The starting design is an antibody Fv that sits on a largely helical face of a bacterial anti-sigma factor antagonist. All structures and changes in binding described here are predictions, not measurements.

Target: MEIIQERQDQIEVFKVKGRLDSNTSPLLEEQLNLCLDKGSTRMVIDFEGLEYISSAGIRVILKTMKKLEHTQGKLVLCTLQDYVQEVFEIAGFDTYLTLEPTREKAIASWEKT

Starting design: VH: QVQLQESGPGLVKPSETLSLTCTVSGFSNFFQASHWVRQAPGKGLEWLGVILLKDIVTYNTPFTSRLTISVDTSKNQFSLKLSSVTAADTAVYYCARHVSPNQIHWGQGTLVTVSS VL: EIVLTQSPDFQSVTPKEKVTITCRASQSVDKKLHWYQQKPDQSPKLLIKHATTLASGIPSRFSGSGSGTDFTLTINSLEAEDAATYYCQQETINDVTFGQGTKLEIK

The predicted pose of the binder on its target:
Amino acid sequence: MEIIQERQDQIEVFKVKGRLDSNTSPLLEEQLNLCLDKGSTRMVIDFEGLEYISSAGIRVILKTMKKLEHTQGKLVLCTLQDYVQEVFEIAGFDTYLTLEPTREKAIASWEKT
Amino acid sequence: QVQLQESGPGLVKPSETLSLTCTVSGFSNFFQASHWVRQAPGKGLEWLGVILLKDIVTYNTPFTSRLTISVDTSKNQFSLKLSSVTAADTAVYYCARHVSPNQIHWGQGTLVTVSS
Amino acid sequence: EIVLTQSPDFQSVTPKEKVTITCRASQSVDKKLHWYQQKPDQSPKLLIKHATTLASGIPSRFSGSGSGTDFTLTINSLEAEDAATYYCQQETINDVTFGQGTKLEIK
Repeated sequence: MEIIQERQDQIEVFKVKGRLDSNTSPLLEEQLNLCLDKGSTRMVIDFEGLEYISSAGIRVILKTMKKLEHTQGKLVLCTLQDYVQEVFEIAGFDTYLTLEPTREKAIASWEKT
Repeated sequence: QVQLQESGPGLVKPSETLSLTCTVSGFSNFFQASHWVRQAPGKGLEWLGVILLKDIVTYNTPFTSRLTISVDTSKNQFSLKLSSVTAADTAVYYCARHVSPNQIHWGQGTLVTVSS
Repeated sequence: EIVLTQSPDFQSVTPKEKVTITCRASQSVDKKLHWYQQKPDQSPKLLIKHATTLASGIPSRFSGSGSGTDFTLTINSLEAEDAATYYCQQETINDVTFGQGTKLEIK
């Protein structure tokens, strides 16, 4: 699993490639928590390269969402492949998700109009 | 097809613990978000809490000190315990669970009366 | 804490008329607002998910619109079976809130 972290206009962007399973999810969780500990409230996870997610990966996403909501922040997921999005939907977690089709739209979601 | 049914005592004495179980039948996976909601007679719906991934729990703020929600995957059940009840806890109690995209299934509801 | 306020509380309506029910959130919920129908002595039934998506098996006369803080449920041509109480609901991972309800009765 490969994680690339970028910062754009006070938004932390995490591009994830490969698999999020019980072996790899702790790596992503650690990097997300470092940003939360620094007070980041605007986070995007780009799943374009994500091939697989298990319940361990879903747990990391849900816990990060819970932490961000307590600080008035937001987690946006973008560029999910259909079968990954279906995993969230079958479990009913799509009711909590903020999904955007592209990274650009995910970043734009913080623009006020 | 997934079905939910609430069970437990219909009468509970003040200061005691209200205990309910939601039994899930049919095809089911305990990853789905599982909720408890109640409705006092003649009143609106009041969310109590949710359990995700069998151990990630969120309670409605007024209930955080009195409410426990848990899952028993071996019995296909999730449960509610509400301690120190009063007459204000008299309500129909519903369990509800996400089961597929655009579908949430509710139990039939069970009336619990808190009375001496 | 997010408060949802529905309007009206009660409406007596004639069959085949258009009915509009509003829900206002005390702060933005984006599109995470849902609509439920509850008939007397029955469990709530999901009508609309994510502000606009019709739930499975729900007639097309029901529709939803809005985002942010202002949301609308529309029944385009009221049927007698639509007499019920309607609730809006917001749902985030840390909080679920229902509106106070809107009761529709048939004249």

HC and LC mark the antibody's heavy and light chains, numbered sequentially along each. HC L52, HC L53 and LC I93 cover a hydrophobic patch around target L62, F93 and Y96. Polar contacts surround it, reaching target R59, K66, E69 and D94. Each variant is compared with the parent sequence, the best design so far.

Is HC T58N/LC I93N predicted to outperform the parent sequence?

Result: No, it falls far short. LC I93 lay against target L62, M65, K66, E69 and Y96, whereas asparagine makes no lasting contact. HC 58 also loses its hydrogen bond to target K66. Lost hydrophobic cover probably matters, though the two mutations cannot be separated.

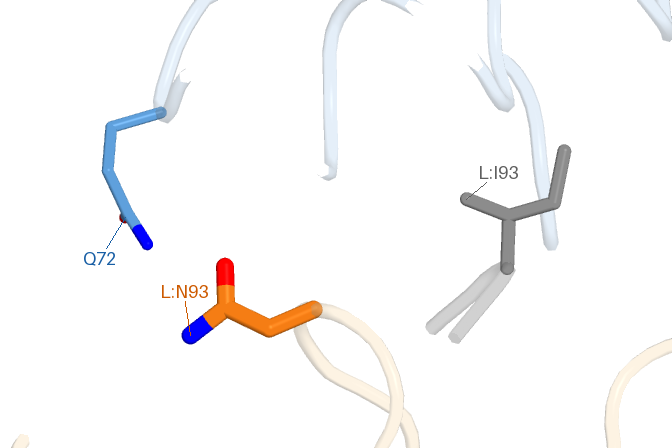
LC I93N near target Q72, with the old binder laid onto the new pose (old side chain gray, new orange, target blue). Dashes in these pictures mark polar contacts in a single prediction; only those that persist from model to model count as bonds in the text.

Is binding gained or reduced with HC F31Y/T58R?

Result: Predicted binding is greatly reduced. HC F31 rested on target S55, and HC T58 hydrogen-bonded to target K66. Arginine might repel that lysine, but the variant cannot be placed reliably.

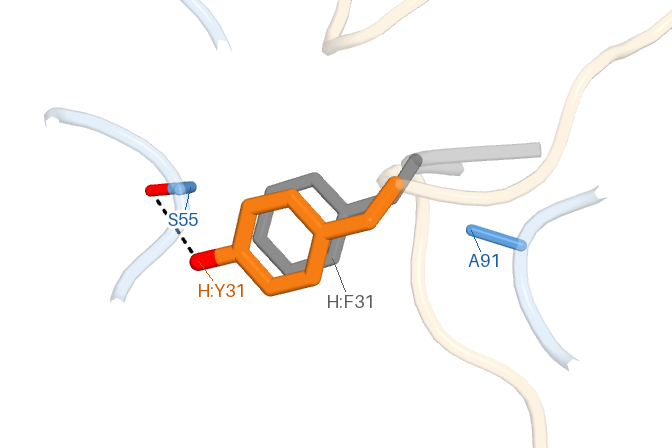
HC F31Y beside target S55 and A91.

What does HC D55Y/I56Y do to target engagement?

Result: Much weaker engagement is expected. Tyrosine cannot replace the salt bridge from HC D55 to target R59, and a second ring may crowd the place where HC I56 met target R59 and K66. The new contacts are uncertain.

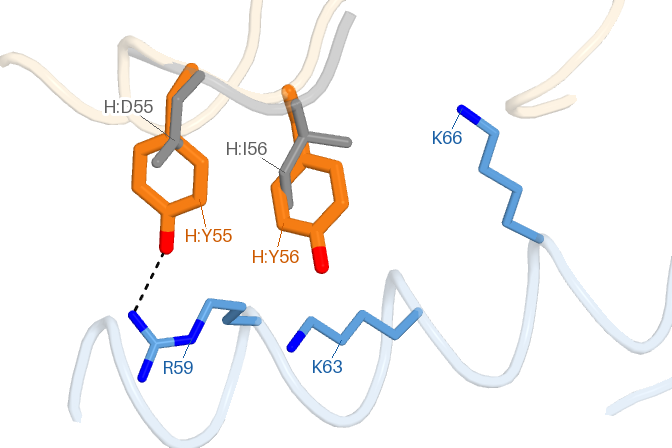
HC D55Y/I56Y with target R59, K63 and K66.

Does LC T92V/N94H outperform the parent sequence?

Result: No, it is predicted to do far worse. Valine lacks the hydroxyl suited to bonding with target E69, and histidine replaces an asparagine that held both the backbone and side chain of target K66. No dependable binding arrangement emerges.

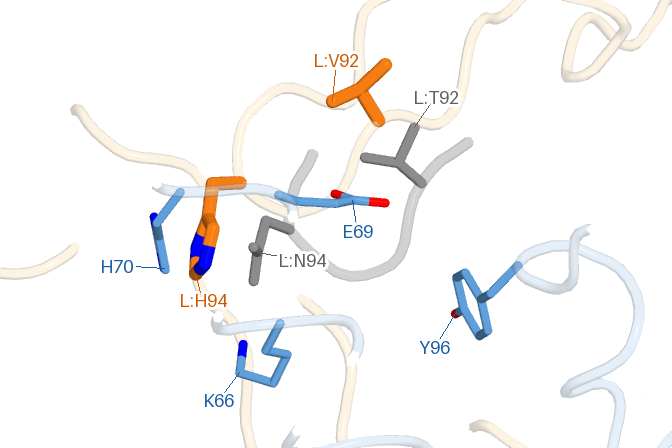
LC T92V/N94H laid onto the earlier pose, with target K66, E69, H70 and Y96.

Is binding gained or reduced with HC V99T/LC D30G?

Result: Neither; predicted binding is about the same, and the parent sequence stays. HC 99 only grazes target I90 before and after, while LC 30 gives up a marginal contact with target K74. Little appears to be at stake in either swap.

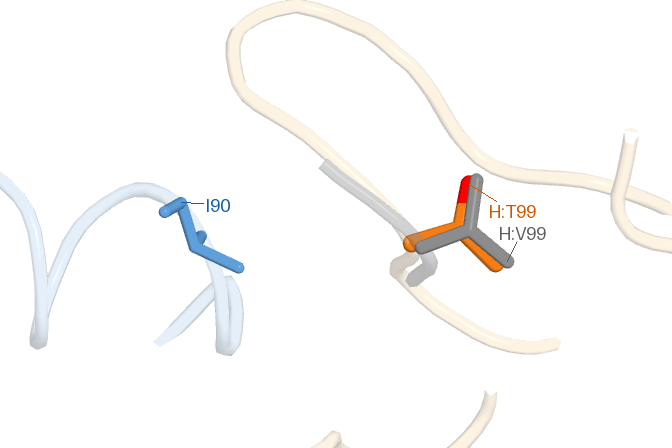
HC V99T beside target I90.

How does LC K49Y/E91H affect engagement?

Result: Modelled engagement is weaker. LC 49, a framework position, loses its salt bridge to target D94. Histidine at LC 91 still meets target Y96, but without glutamate's hydrogen bond to it or its contact with target T95.

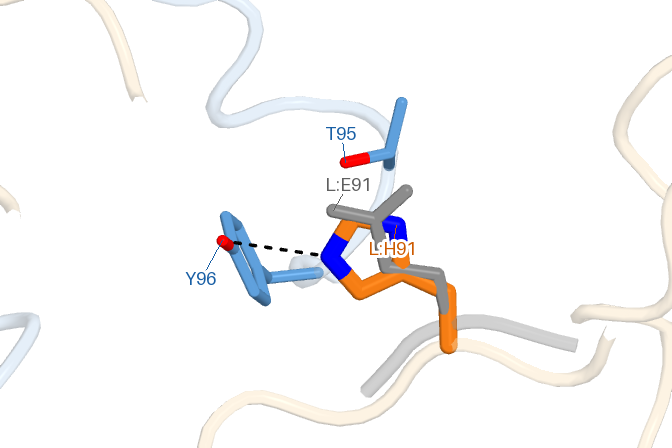
LC E91H with target T95 and Y96.

Does HC I56P/V99W bind better than the parent sequence?

Result: No, the prediction is far worse. Proline may distort the loop where HC I56 met target R59 and K66, and tryptophan may be too large near target I90. With no trustworthy pose, both explanations are tentative.

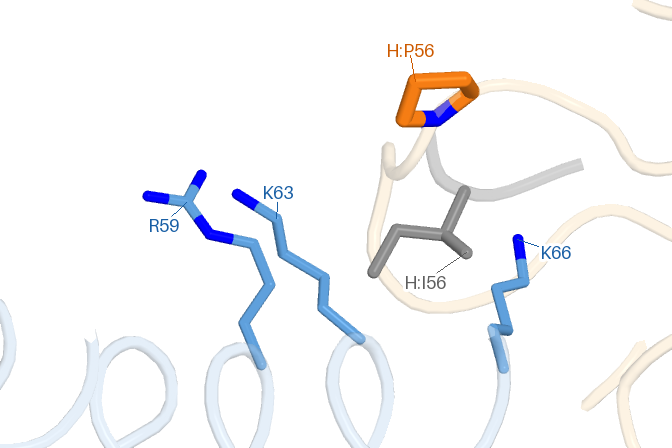
HC I56P with target R59, K63 and K66.

Is binding gained or reduced with HC L53Q/LC K32Y?

Result: Computed binding drops sharply. Glutamine at HC 53 bonds to the backbone of target S55 but abandons the hydrophobic target residues I58, L62 and F93. LC 32 trades a hydrogen bond to the backbone of target Y96 for packing against target T95. The new contacts apparently cannot repay those losses.

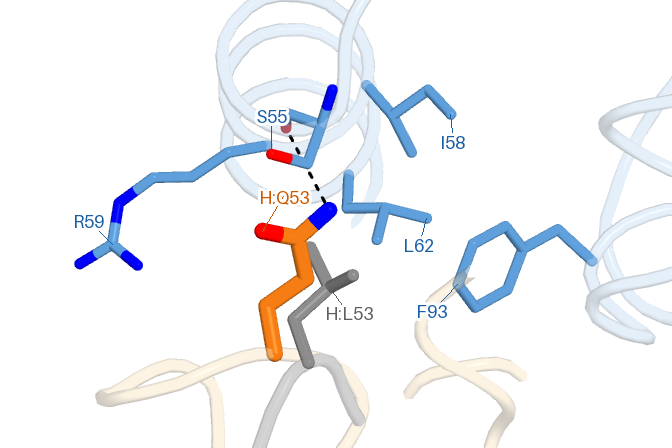
HC L53Q with target S55, I58, R59, L62 and F93.

What follows for engagement from LC D30Y/N94W?

Result: It is predicted to be much weaker, with no reliable placement. LC D30 only brushed target K74, so losing the hydrogen bonds from LC N94 to target K66 seems the likelier cause, though it is not isolated.

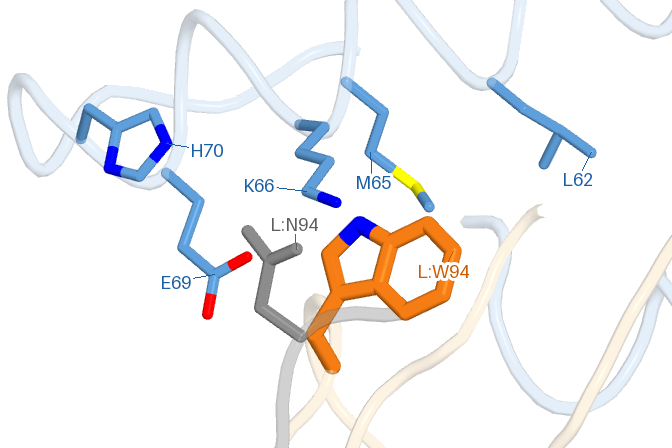
LC N94W with target L62, M65, K66, E69 and H70.

Does HC Q32S/S100G outperform the parent sequence?

Result: Yes, it is predicted to bind better and becomes the parent sequence. Serine keeps the contact with target A91, and HC 100 still only skims target E89 and I90, so local contacts do not explain the gain. Smaller residues may let the Fv settle differently: LC K49 now hydrogen-bonds to target T95, and LC H50 to that residue's backbone.

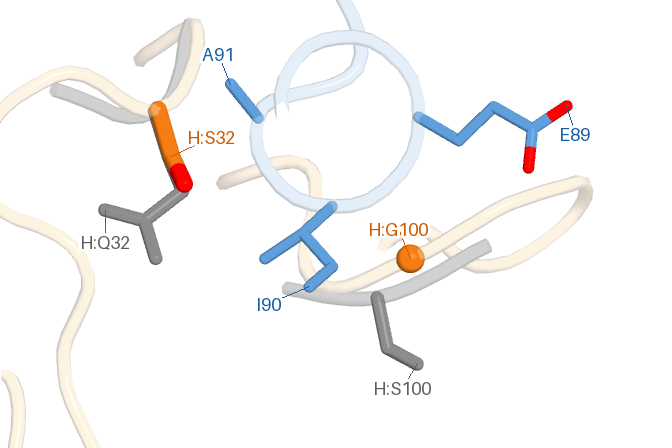
HC Q32S/S100G with target E89, I90 and A91.

Is binding gained or reduced with HC S32V/V57R?

Result: Predicted binding is reduced. HC 32 still lies against target A91 and HC 57 remains at the fringe of target K66, so these contacts offer little explanation. Elsewhere, LC H50 shifts its packing from target T95 to D94.

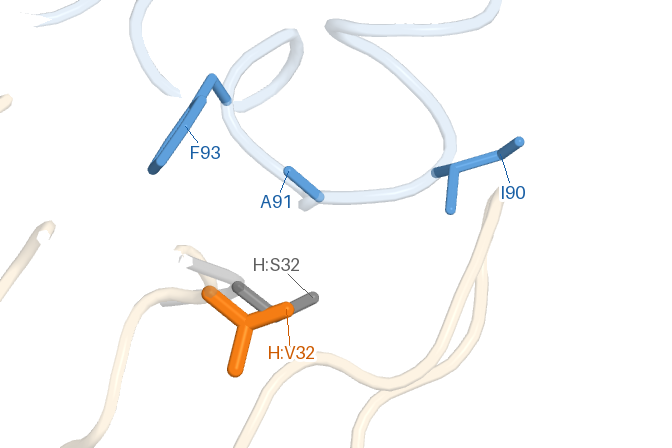
HC S32V with target I90, A91 and F93.

What does HC S32E/LC H50R do to engagement?

Result: Weaker engagement is expected. Glutamate keeps the contact with target A91, but arginine loses histidine's packing and backbone hydrogen bond at target T95. LC K49 also loses its bond to that threonine, suggesting a poorer fit along this edge.

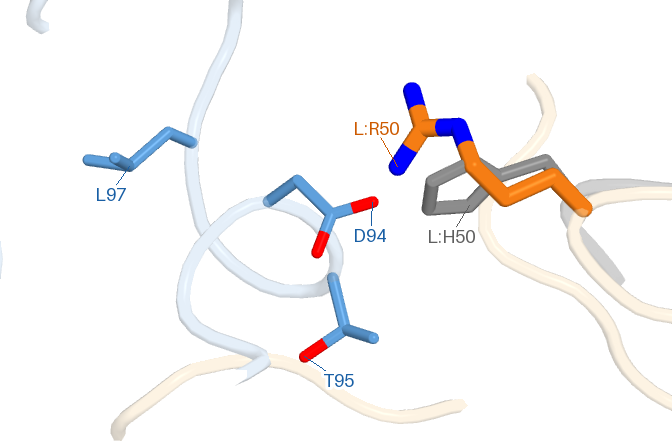
LC H50R with target D94, T95 and L97.

Does HC A33W/LC E91V outperform the parent sequence?

Result: No, it is predicted to underperform. Tryptophan reaches target L62, G92, F93 and Y96, but the backbone hydrogen bond to target A91 disappears, and HC L52 and L53 each lose a contact. Valine at LC 91 preserves packing but cannot hydrogen-bond to target Y96.

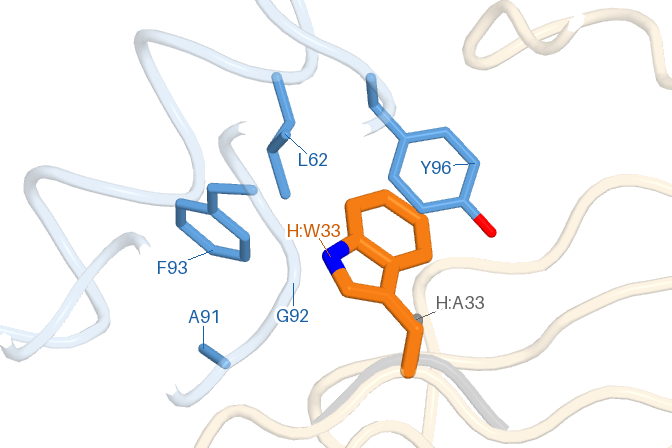
HC A33W with target L62, A91, G92, F93 and Y96.

Is binding gained or reduced with HC L52T/LC E91L?

Result: Modelled binding is reduced. HC L52 spanned target L62, F93 and Y96, while the shorter threonine reaches only F93. Leucine at LC 91 touches target Y96 without bonding to it, and HC T58 loses its bond to target K66.

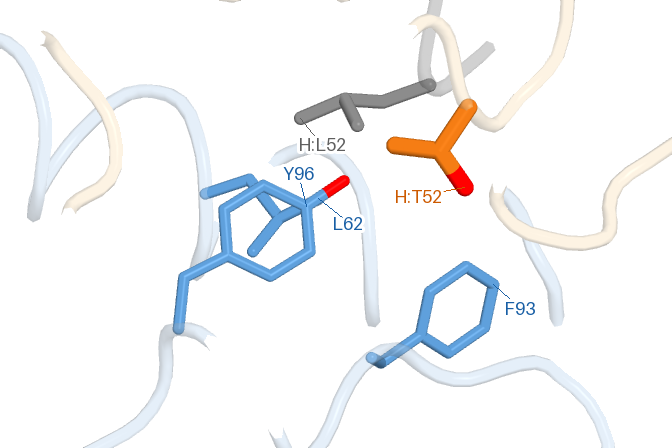
HC L52T with target L62, F93 and Y96.

How does HC H35L/LC N94H affect engagement?

Result: It is predicted to weaken. HC 35 has only a glancing contact with target Y96 either way. Histidine at LC 94 falls out of steady contact, giving up both hydrogen bonds to target K66, which plausibly contributes to the decline.

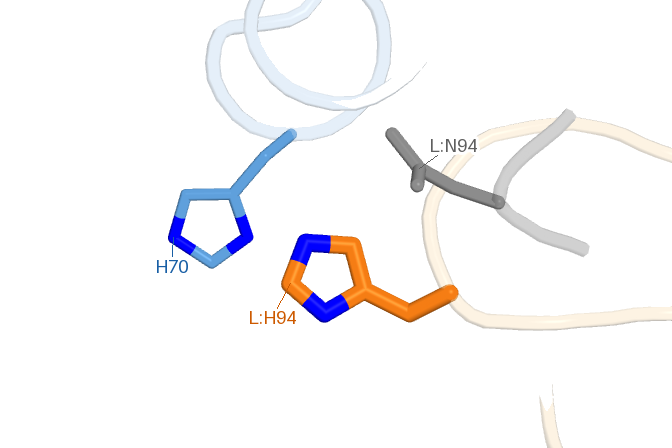
LC N94H near target H70, with the old binder laid onto the new pose.

Does HC A33M/LC E91L bind better than the parent sequence?

Result: No, the prediction is worse. Methionine keeps the backbone bond to target A91 and adds contacts with target G92, F93 and Y96. However, LC 91 no longer hydrogen-bonds to target Y96, nor HC T58 to target K66, which may outweigh the added packing.

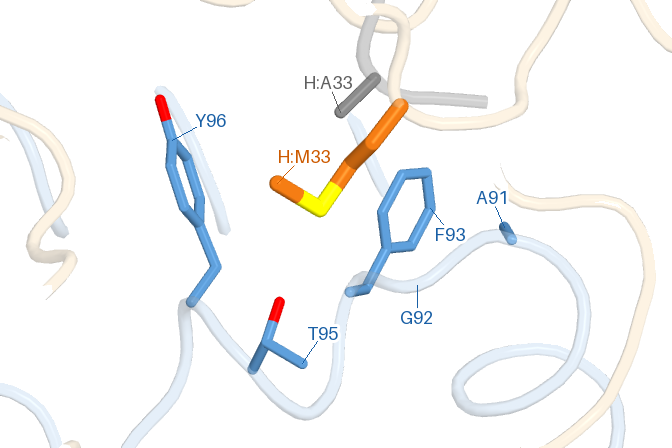
HC A33M with target A91, G92, F93, T95 and Y96.

Is binding gained or reduced with HC A33P/V99G?

Result: Binding is predicted to improve, and both mutations are kept. Proline gives up the backbone bond to target A91 but sits against target F93 and Y96, while HC S32 now bonds to the backbone of target A91. HC 99 still only grazes target I90. Compact packing with LC E91 intact may explain the gain, though glycine could contribute.

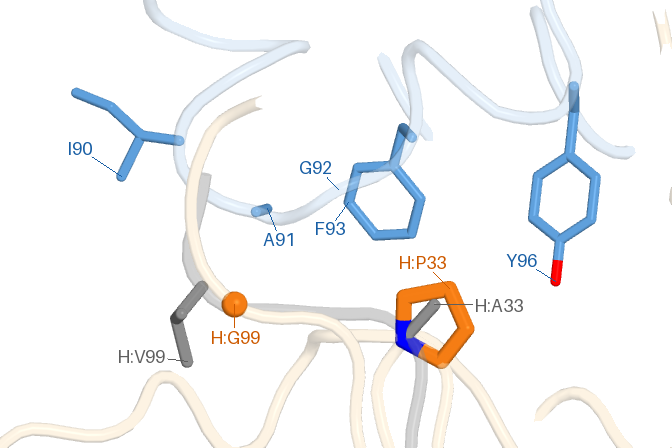
HC A33P/V99G with target I90, A91, G92, F93 and Y96.

The best design overall carries HC Q32S/A33P/V99G/S100G. It is predicted to bind far better than the start, with a confidently modelled interface.

Final design: VH: QVQLQESGPGLVKPSETLSLTCTVSGFSNFFSPSHWVRQAPGKGLEWLGVILLKDIVTYNTPFTSRLTISVDTSKNQFSLKLSSVTAADTAVYYCARHGGPNQIHWGQGTLVTVSS VL: EIVLTQSPDFQSVTPKEKVTITCRASQSVDKKLHWYQQKPDQSPKLLIKHATTLASGIPSRFSGSGSGTDFTLTINSLEAEDAATYYCQQETINDVTFGQGTKLEIK

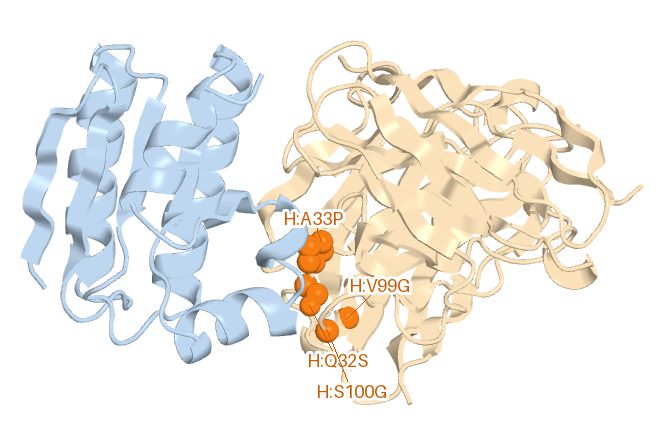
The final complex, with the target pale blue, the binder pale orange and side chains that differ from the start as orange spheres.

Against this target, the predictions favor a hydrophobic center with a polar rim. Leucines at HC 52 and 53, isoleucine at LC 93 and a compact proline at HC 33 cover target L62, F93 and Y96. Around them, the favored designs keep salt bridges from HC D55 to target R59 and from LC K49 to target D94. They also keep hydrogen bonds from HC T58 and LC N94 to target K66, from LC T92 to target E69, and from LC E91 and K32 to target Y96. Small residues at HC 32, 99 and 100 appear to suit the stretch from target E89 to A91.

Because the mutations come in pairs, individual preferences remain inferences. The predictions argue against making the hydrophobic center polar, replacing the rim's bonding residues with aromatic rings, or adding bulk at HC 33 while giving up the glutamate at LC 91.